Interviewer: The target is a bacterial type II toxin-antitoxin system HicA family toxin.

Target sequence: MPAITPKKILKFLRRKGFYISRQSGSHMILHHEKDATKRVTIPIHNKDLKQGTLTSILKQAGIEKKEIFKRQ

Starting nanobody, numbered sequentially along the chain: QVQLVESGGGLVQAGGSLRLSCAASGRTSSIIRMGWFRQAPGKEREFVAAIDWEVGRTYYADSVKGRFTISRDNAKNTVYLQMNSLKPEDTAVYYCAAQSLYYDGDRLIVNDYWGQGTQVTVSS

Folding the sequences together gives this model.
Amino acid sequence: MPAITPKKILKFLRRKGFYISRQSGSHMILHHEKDATKRVTIPIHNKDLKQGTLTSILKQAGIEKKEIFKRQ
Amino acid sequence: QVQLVESGGGLVQAGGSLRLSCAASGRTSSIIRMGWFRQAPGKEREFVAAIDWEVGRTYYADSVKGRFTISRDNAKNTVYLQMNSLKPEDTAVYYCAAQSLYYDGDRLIVNDYWGQGTQVTVSS
Repeated sequence: MPAITPKKILKFLRRKGFYISRQSGSHMILHHEKDATKRVTIPIHNKDLKQGTLTSILKQAGIEKKEIFKRQ
Repeated sequence: QVQLVESGGGLVQAGGSLRLSCAASGRTSSIIRMGWFRQAPGKEREFVAAIDWEVGRTYYADSVKGRFTISRDNAKNTVYLQMNSLKPEDTAVYYCAAQSLYYDGDRLIVNDYWGQGTQVTVSS
């Protein structure tokens, strides 16, 4: 899987209708504008996301991994 | 480090229009989202509209869809709220809000900023 930073995944999620709701400790909390049940948690650290973390973020967002690669 | 100044509020009759402006200054390169909230007397502040700066998505509360339009200046740090078909229920103080996102060393930082508000009064 290609490496991706928190800022890059954040931009992708914002394109999908998520917004940053608040910062909570070491994480940011995102909600979807049209689906309040979609809540995504993203680390704030300045380094590439571990693959397990990336997988979890995408699952929370309801997004398949192939959608990220579609725009690269 | 971001300052927001609203303008364009005032008194207008029901069915009329107003255009609010919000100019951002300071560390504006970090702004990723700007928008409007409003608060009527005795009520909680409620979301009105927002625009994602970088990706261009717009968002509206259901109560204003089709009547209000949020837009931005192509060159700049200014957002507008065009308010048409105004109703007495739209009477409130309107607040501009901005969200910034930037790296500070090892960490991604999110900050929210608010203007001082501008009064909109819609008479019946």

Designer: Every structure and outcome here is a computational prediction, not an assay result.

Interviewer: Would D52N, in the binder's CDR2, tighten or loosen the grip on the target?

Designer: Loosen it greatly, the predictions say. Binder D52 forms a salt bridge with R14 on the target's helix, and the mutant has no reliable bound arrangement. Asparagine is about the same size but neutral, which suggests that the negative charge matters. The starting design remains the running best.

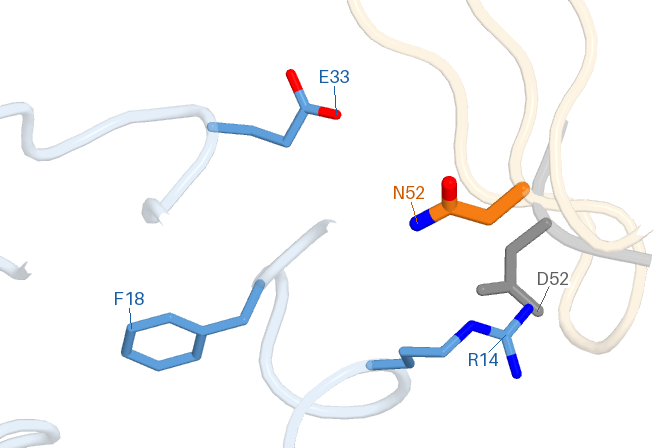
D52N beside target R14, F18 and E33, with the old side chain gray, the new one orange and target residues blue. Only one of the repeated predictions is pictured each time, with dashes for its possible hydrogen bonds; some don't hold up in repeat predictions, and the text doesn't count them.

Interviewer: Evaluate R107P in CDR3: better binder, worse binder, or equivalent?

Designer: A far worse binder, as modelled. Binder R107 rests against target I44, and the mutant cannot be placed with confidence. Proline restricts the backbone, so it may disturb the neighboring binder residues D106 and L108, whose backbones hydrogen-bond to those of target N46 and I44.

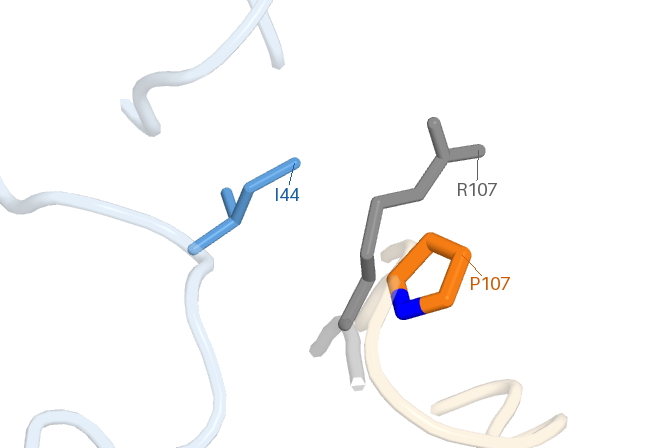
R107P laid onto the earlier design's pose, near target I44.

Interviewer: Is the Y103W mutant worth synthesizing if my goal is tighter binding?

Designer: No, it is predicted to bind worse. In CDR3, the tyrosine lies against target K7 and N46, while tryptophan meets H45 and N46. Binder D106 also loses its backbone hydrogen bond to target N46, and binder V55 leaves target K11. The larger ring may be unsettling the fit.

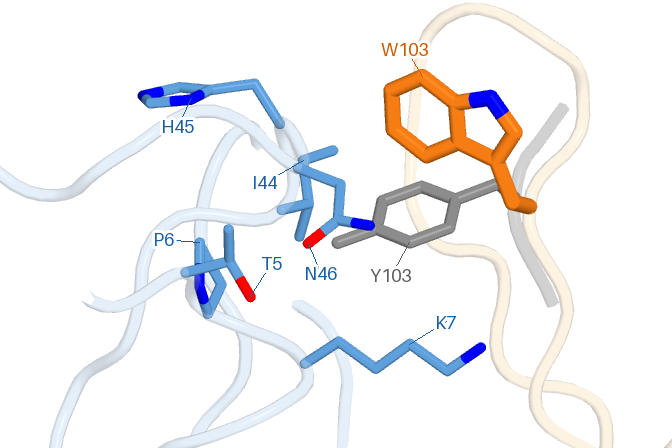
Y103W among target K7, H45 and N46.

Interviewer: Do Y59K, Y103I and R107Q together leave the target bound more firmly than the running best does?

Designer: No, much less firmly, by prediction. The original binder residues touch target E33, K7 with N46, and I44, respectively. No trustworthy complex emerges for the mutant, so its contacts are unknown, and the combination does not show which edit is responsible.

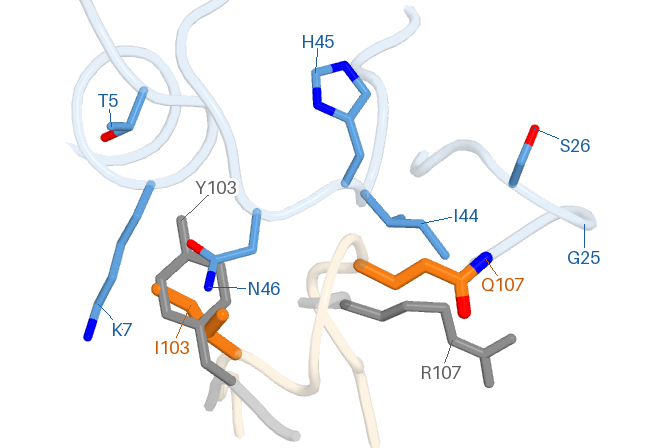
Y103I and R107Q overlaid on the earlier pose, near target K7, I44 and N46.

Interviewer: Consider R57Y, R107L and V110Y together. Do they raise, lower, or preserve binding?

Designer: They sharply lower predicted binding. Binder R57 lies against target R15 and G17, and binder R107 against target I44. Binder V110 sits on target I20 and M28, with a backbone hydrogen bond to Q23. The mutant's placement is uncertain, and this mutant alone cannot separate the edits.

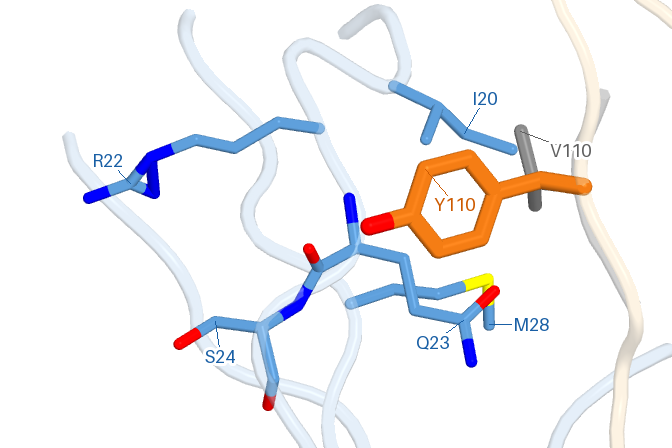
V110Y superimposed on the earlier pose, near target I20, Q23 and M28.

Interviewer: Would Y59Q tighten or loosen the grip?

Designer: Tighten it, according to the predictions. This CDR2 tyrosine leans on E33 in a target loop. Glutamine keeps that contact and adds a hydrogen bond to the E33 backbone, although binder V55 loses touch with target K11. A flexible amide plausibly suits this polar spot better than a rigid ring. Y59Q joins the running best.

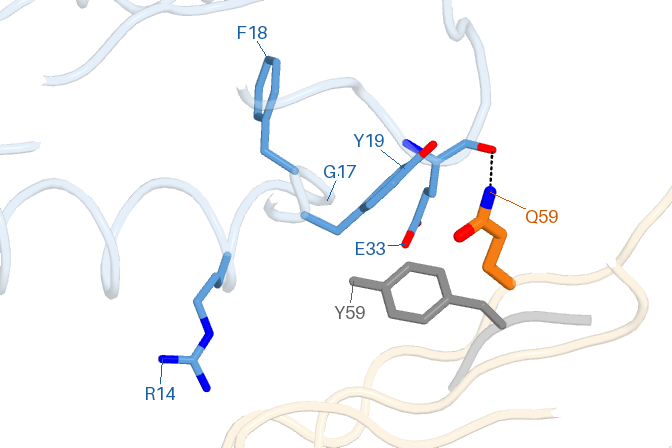
Y59Q near target Y19 and E33.

Interviewer: How does V55D rate: better binder, worse binder, or equivalent?

Designer: A worse binder, as computed. The CDR2 valine rests on target R15, which aspartate hardly reaches. Binder E54 gains a salt bridge with R15, and binder I32 and R57 gain hydrogen bonds to target R14, but these apparently do not compensate. Arginine has a hydrocarbon stem as well as a charged tip, and this position may need to cover the stem.

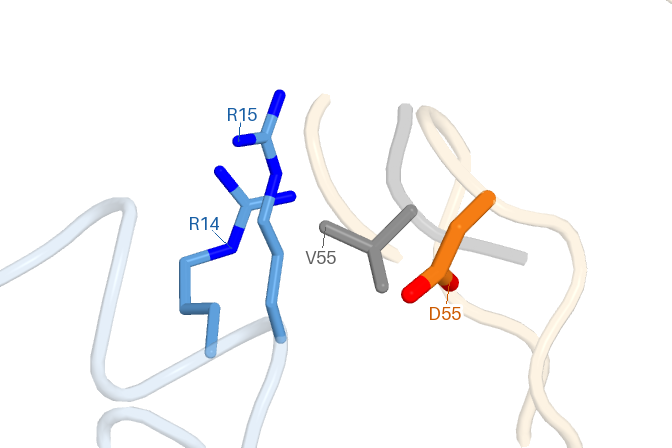
V55D beside target R14 and R15.

Interviewer: For tighter binding, is I32Y worth making?

Designer: No, it is expected to bind worse. Binder I32, in CDR1, touches target R14. Tyrosine keeps that contact, reaches target I20 and hydrogen-bonds to its backbone, and binder L101 also meets I20. However, binder L108 loses target P6 and K7, and binder V110 loses target M28. The local gain seems to cost CDR3 its seating.

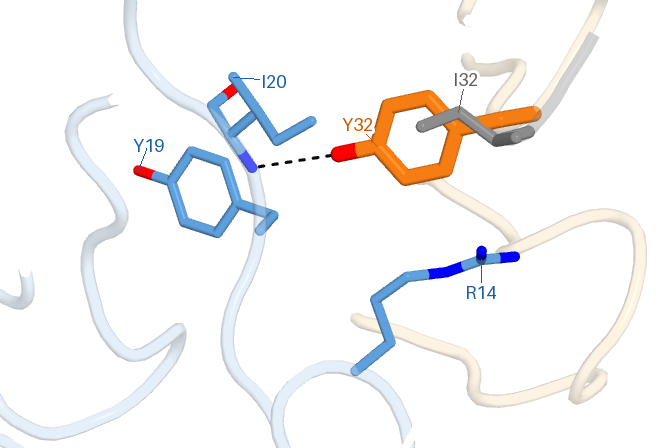
I32Y with target R14, Y19 and I20.

Interviewer: I'm curious whether V110I holds the target more firmly than the running best does.

Designer: No, about as firmly, in the model. Isoleucine keeps valine's contacts with I20 and M28 on the target's strands and also touches Q23. Meanwhile, binder L101 loses target L10, and binder L108 loses target P6 and K7. The changes may offset each other, and valine stays.

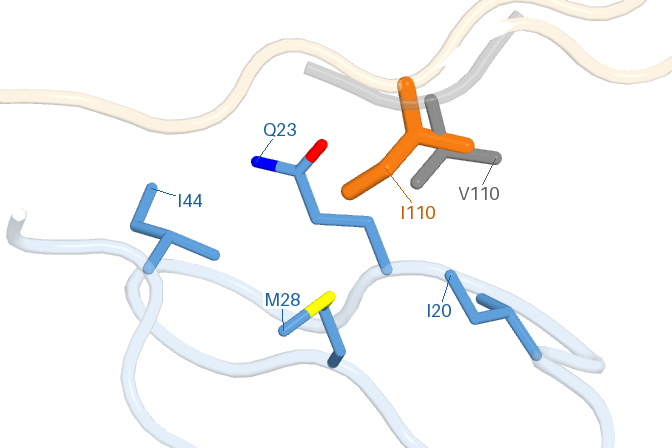
V110I against target I20, Q23 and M28.

Interviewer: Take D52E. Does it raise, lower, or preserve binding?

Designer: It lowers computed binding a great deal. Glutamate still forms the salt bridge with target R14, but brings its negative charge close to that of target E33. Binder E54 loses its salt bridges with target K11 and R14, and binder V55 loses target R15, though binder R57 gains contacts with R14 and E33. Together with D52N, this suggests that the position needs both aspartate's charge and its short reach.

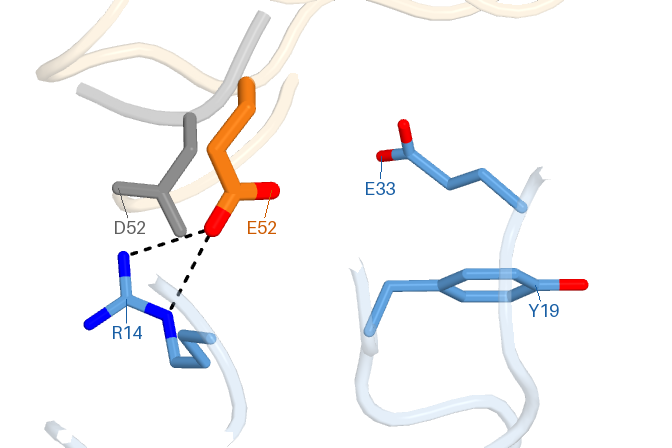
D52E near target R14, Y19 and E33.

Interviewer: Would R57S make the grip tighter or looser?

Designer: Tighter, as predicted. The CDR2 arginine lies against target R15 and G17 and, in the running best, forms a salt bridge with E33. Serine trades these for a hydrogen bond to E33. Binder T58 gains a backbone hydrogen bond to target K34, while binder Y103 loses a hydrogen bond to target N46. The small side chain may let CDR2 settle against the target loop. R57S is carried forward with Y59Q.

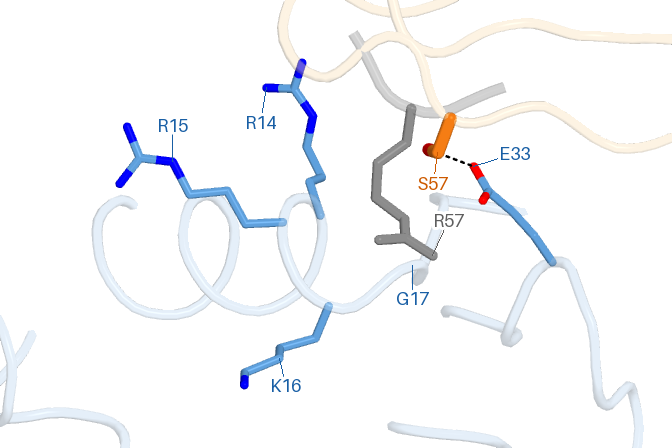
R57S beside target R15, G17 and E33.

Interviewer: Evaluate L101D: better, worse, or equivalent?

Designer: Far worse in predicted binding. This CDR3 leucine touches L10 on the target's helix, and with aspartate no dependable binding mode appears. The likely reason is the cost of taking a charge out of water and setting it against a hydrophobic surface.

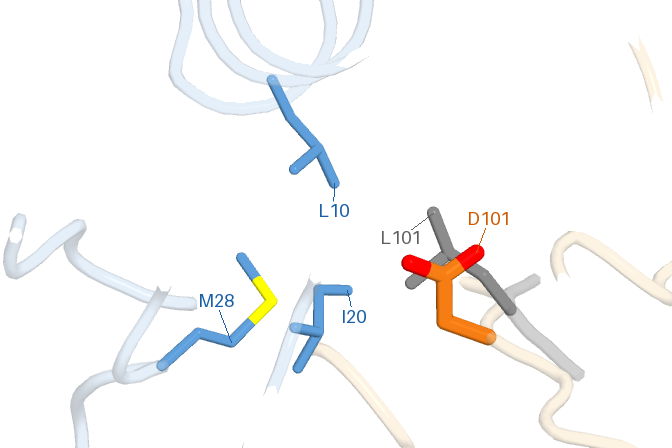
L101D laid onto the earlier pose, near target L10, I20 and M28.

Interviewer: Would L108E be worth synthesizing for a tighter binder?

Designer: No, it is predicted to bind much worse. Binder L108 nestles against target P6, K7 and M28, and its backbone pairs with that of target I44. The mutant has no convincing placement. Even with a lysine nearby, glutamate is probably a poor match for this largely nonpolar patch.

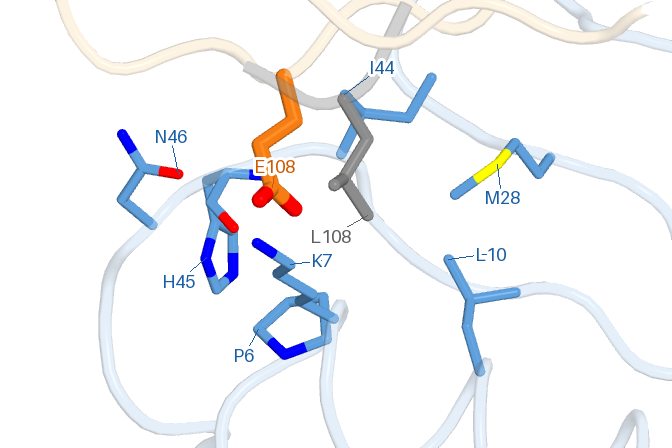
L108E among target P6, K7, M28 and I44.

Interviewer: Does V110Y on its own leave the target more firmly bound?

Designer: No, far less firmly, as modelled. Valine touches target I20 and M28, whereas tyrosine touches I20 and Q23, and binder Y103 gains contact with target K7. Since the tolerated isoleucine keeps M28, the ring may be too bulky to sit there, though the contacts only partly explain so large a drop.

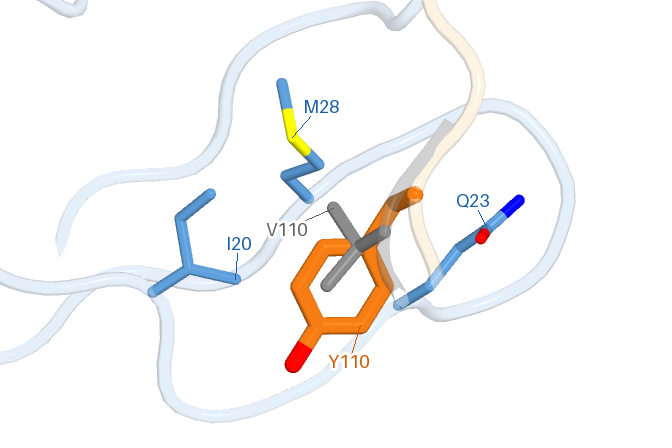
V110Y beside target I20, Q23 and M28.

Interviewer: Consider T58S. Is binding raised, lowered, or preserved?

Designer: Roughly preserved, by prediction. The CDR2 threonine makes a backbone hydrogen bond to target K34, while serine only grazes target E33 and K34. That bond therefore seems dispensable, and is unlikely to explain the gain from R57S by itself. The running best keeps threonine.

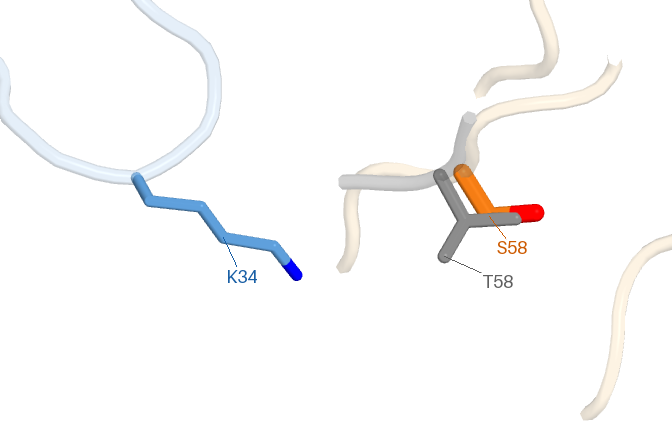
T58S next to target K34.

Interviewer: Would R107Q alone tighten or loosen the grip?

Designer: Loosen it, in the predictions. Arginine lies along I44 and H45 in a target loop, and glutamine retains only I44. No salt bridge is lost, so arginine's contribution may come from its long reach across the loop.

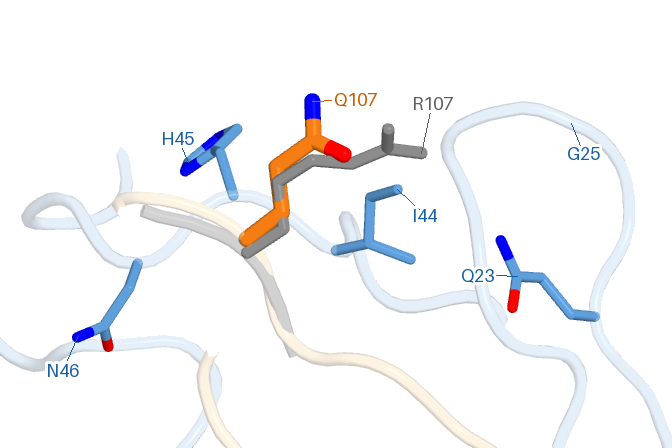
R107Q near target I44 and H45.

Interviewer: Evaluate E54Y, Q99Y and Y103D together: better binder, worse binder, or equivalent?

Designer: A far worse binder, as computed. In the running best, binder E54 forms a salt bridge with target R15, binder Q99 hydrogen-bonds to the backbone of target I20, and binder Y103 touches target N46. The mutant gives no credible complex. Any of these contacts could matter, so no single edit takes the blame.

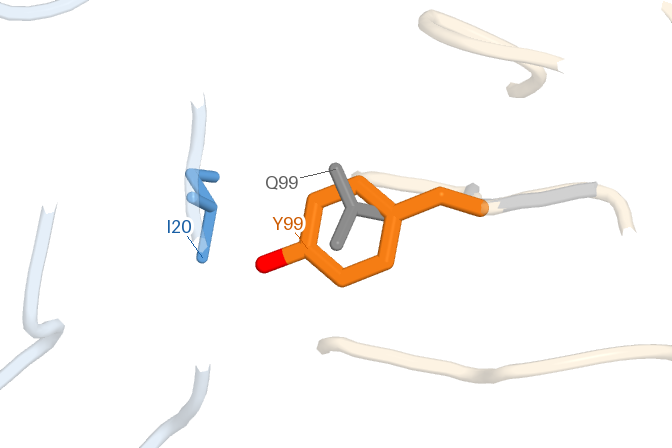
Q99Y overlaid on the earlier pose, beside target I20.

Interviewer: Is a mutant with V55F, Y103L and I109T worth synthesizing for tighter binding?

Designer: Yes, likely worth it, as it is predicted to bind better. Binder V55 touches only target R15, while phenylalanine spreads over K11, R14 and R15, plausibly covering their long side chains. Binder L103 keeps tyrosine's contact with target N46 and adds K7. Binder position 109 has no lasting target contact before or after, and binder L108 gains packing against target I44. The edits share the credit, and all enter the running best.

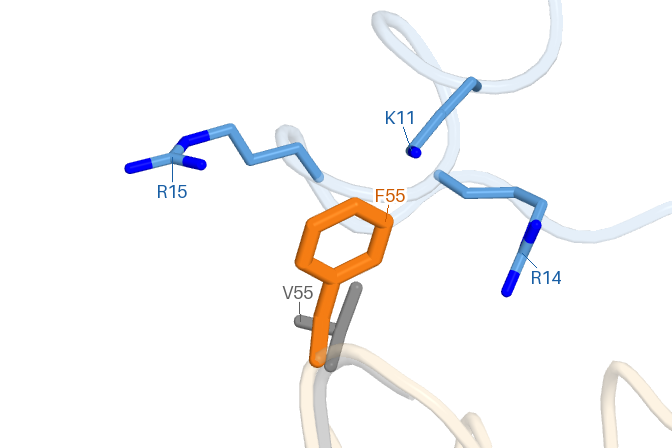
V55F against target K11, R14 and R15.

Interviewer: Which design is best overall?

Designer: The one carrying V55F, R57S, Y59Q, Y103L and I109T. It is predicted to bind far better than the start, with a confidently modelled interface.

Its sequence: QVQLVESGGGLVQAGGSLRLSCAASGRTSSIIRMGWFRQAPGKEREFVAAIDWEFGSTQYADSVKGRFTISRDNAKNTVYLQMNSLKPEDTAVYYCAAQSLYLDGDRLTVNDYWGQGTQVTVSS

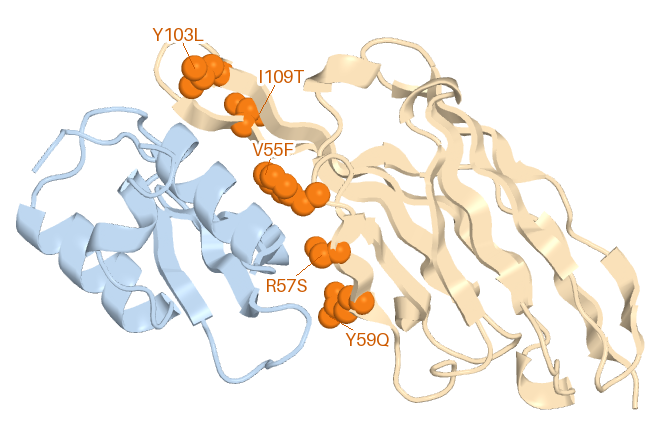
The whole final complex, with the target pale blue, the binder pale orange and side chains that differ from the start as orange spheres.

Interviewer: What does this target want from a binder?

Designer: At the target's basic helix, the predictions favor well-placed acids alongside nonpolar cover. Binder D52 pairs with target R14, and binder E54 with target K11 and R14, while binder I32 and F55 supply the packing. Near target E33, they favor neutral polar side chains, with serine at binder position 57 and glutamine at 59.

In CDR3, they favor moderately sized aliphatic residues: binder L101 on target L10, binder L108 on target P6, K7, M28 and I44, and valine or isoleucine at 110 on target I20 and M28. Binder Q99, D106 and L108 hydrogen-bond to the target's backbone, and the long binder R107 lies on target I44. Binder L103 also fits, though like F55 it is supported only in combination.

The predictions argue against acids at binder positions 55, 101 and 108, tyrosine at 32 or 110, tryptophan at 103, proline or glutamine at 107, and neutralizing or lengthening D52.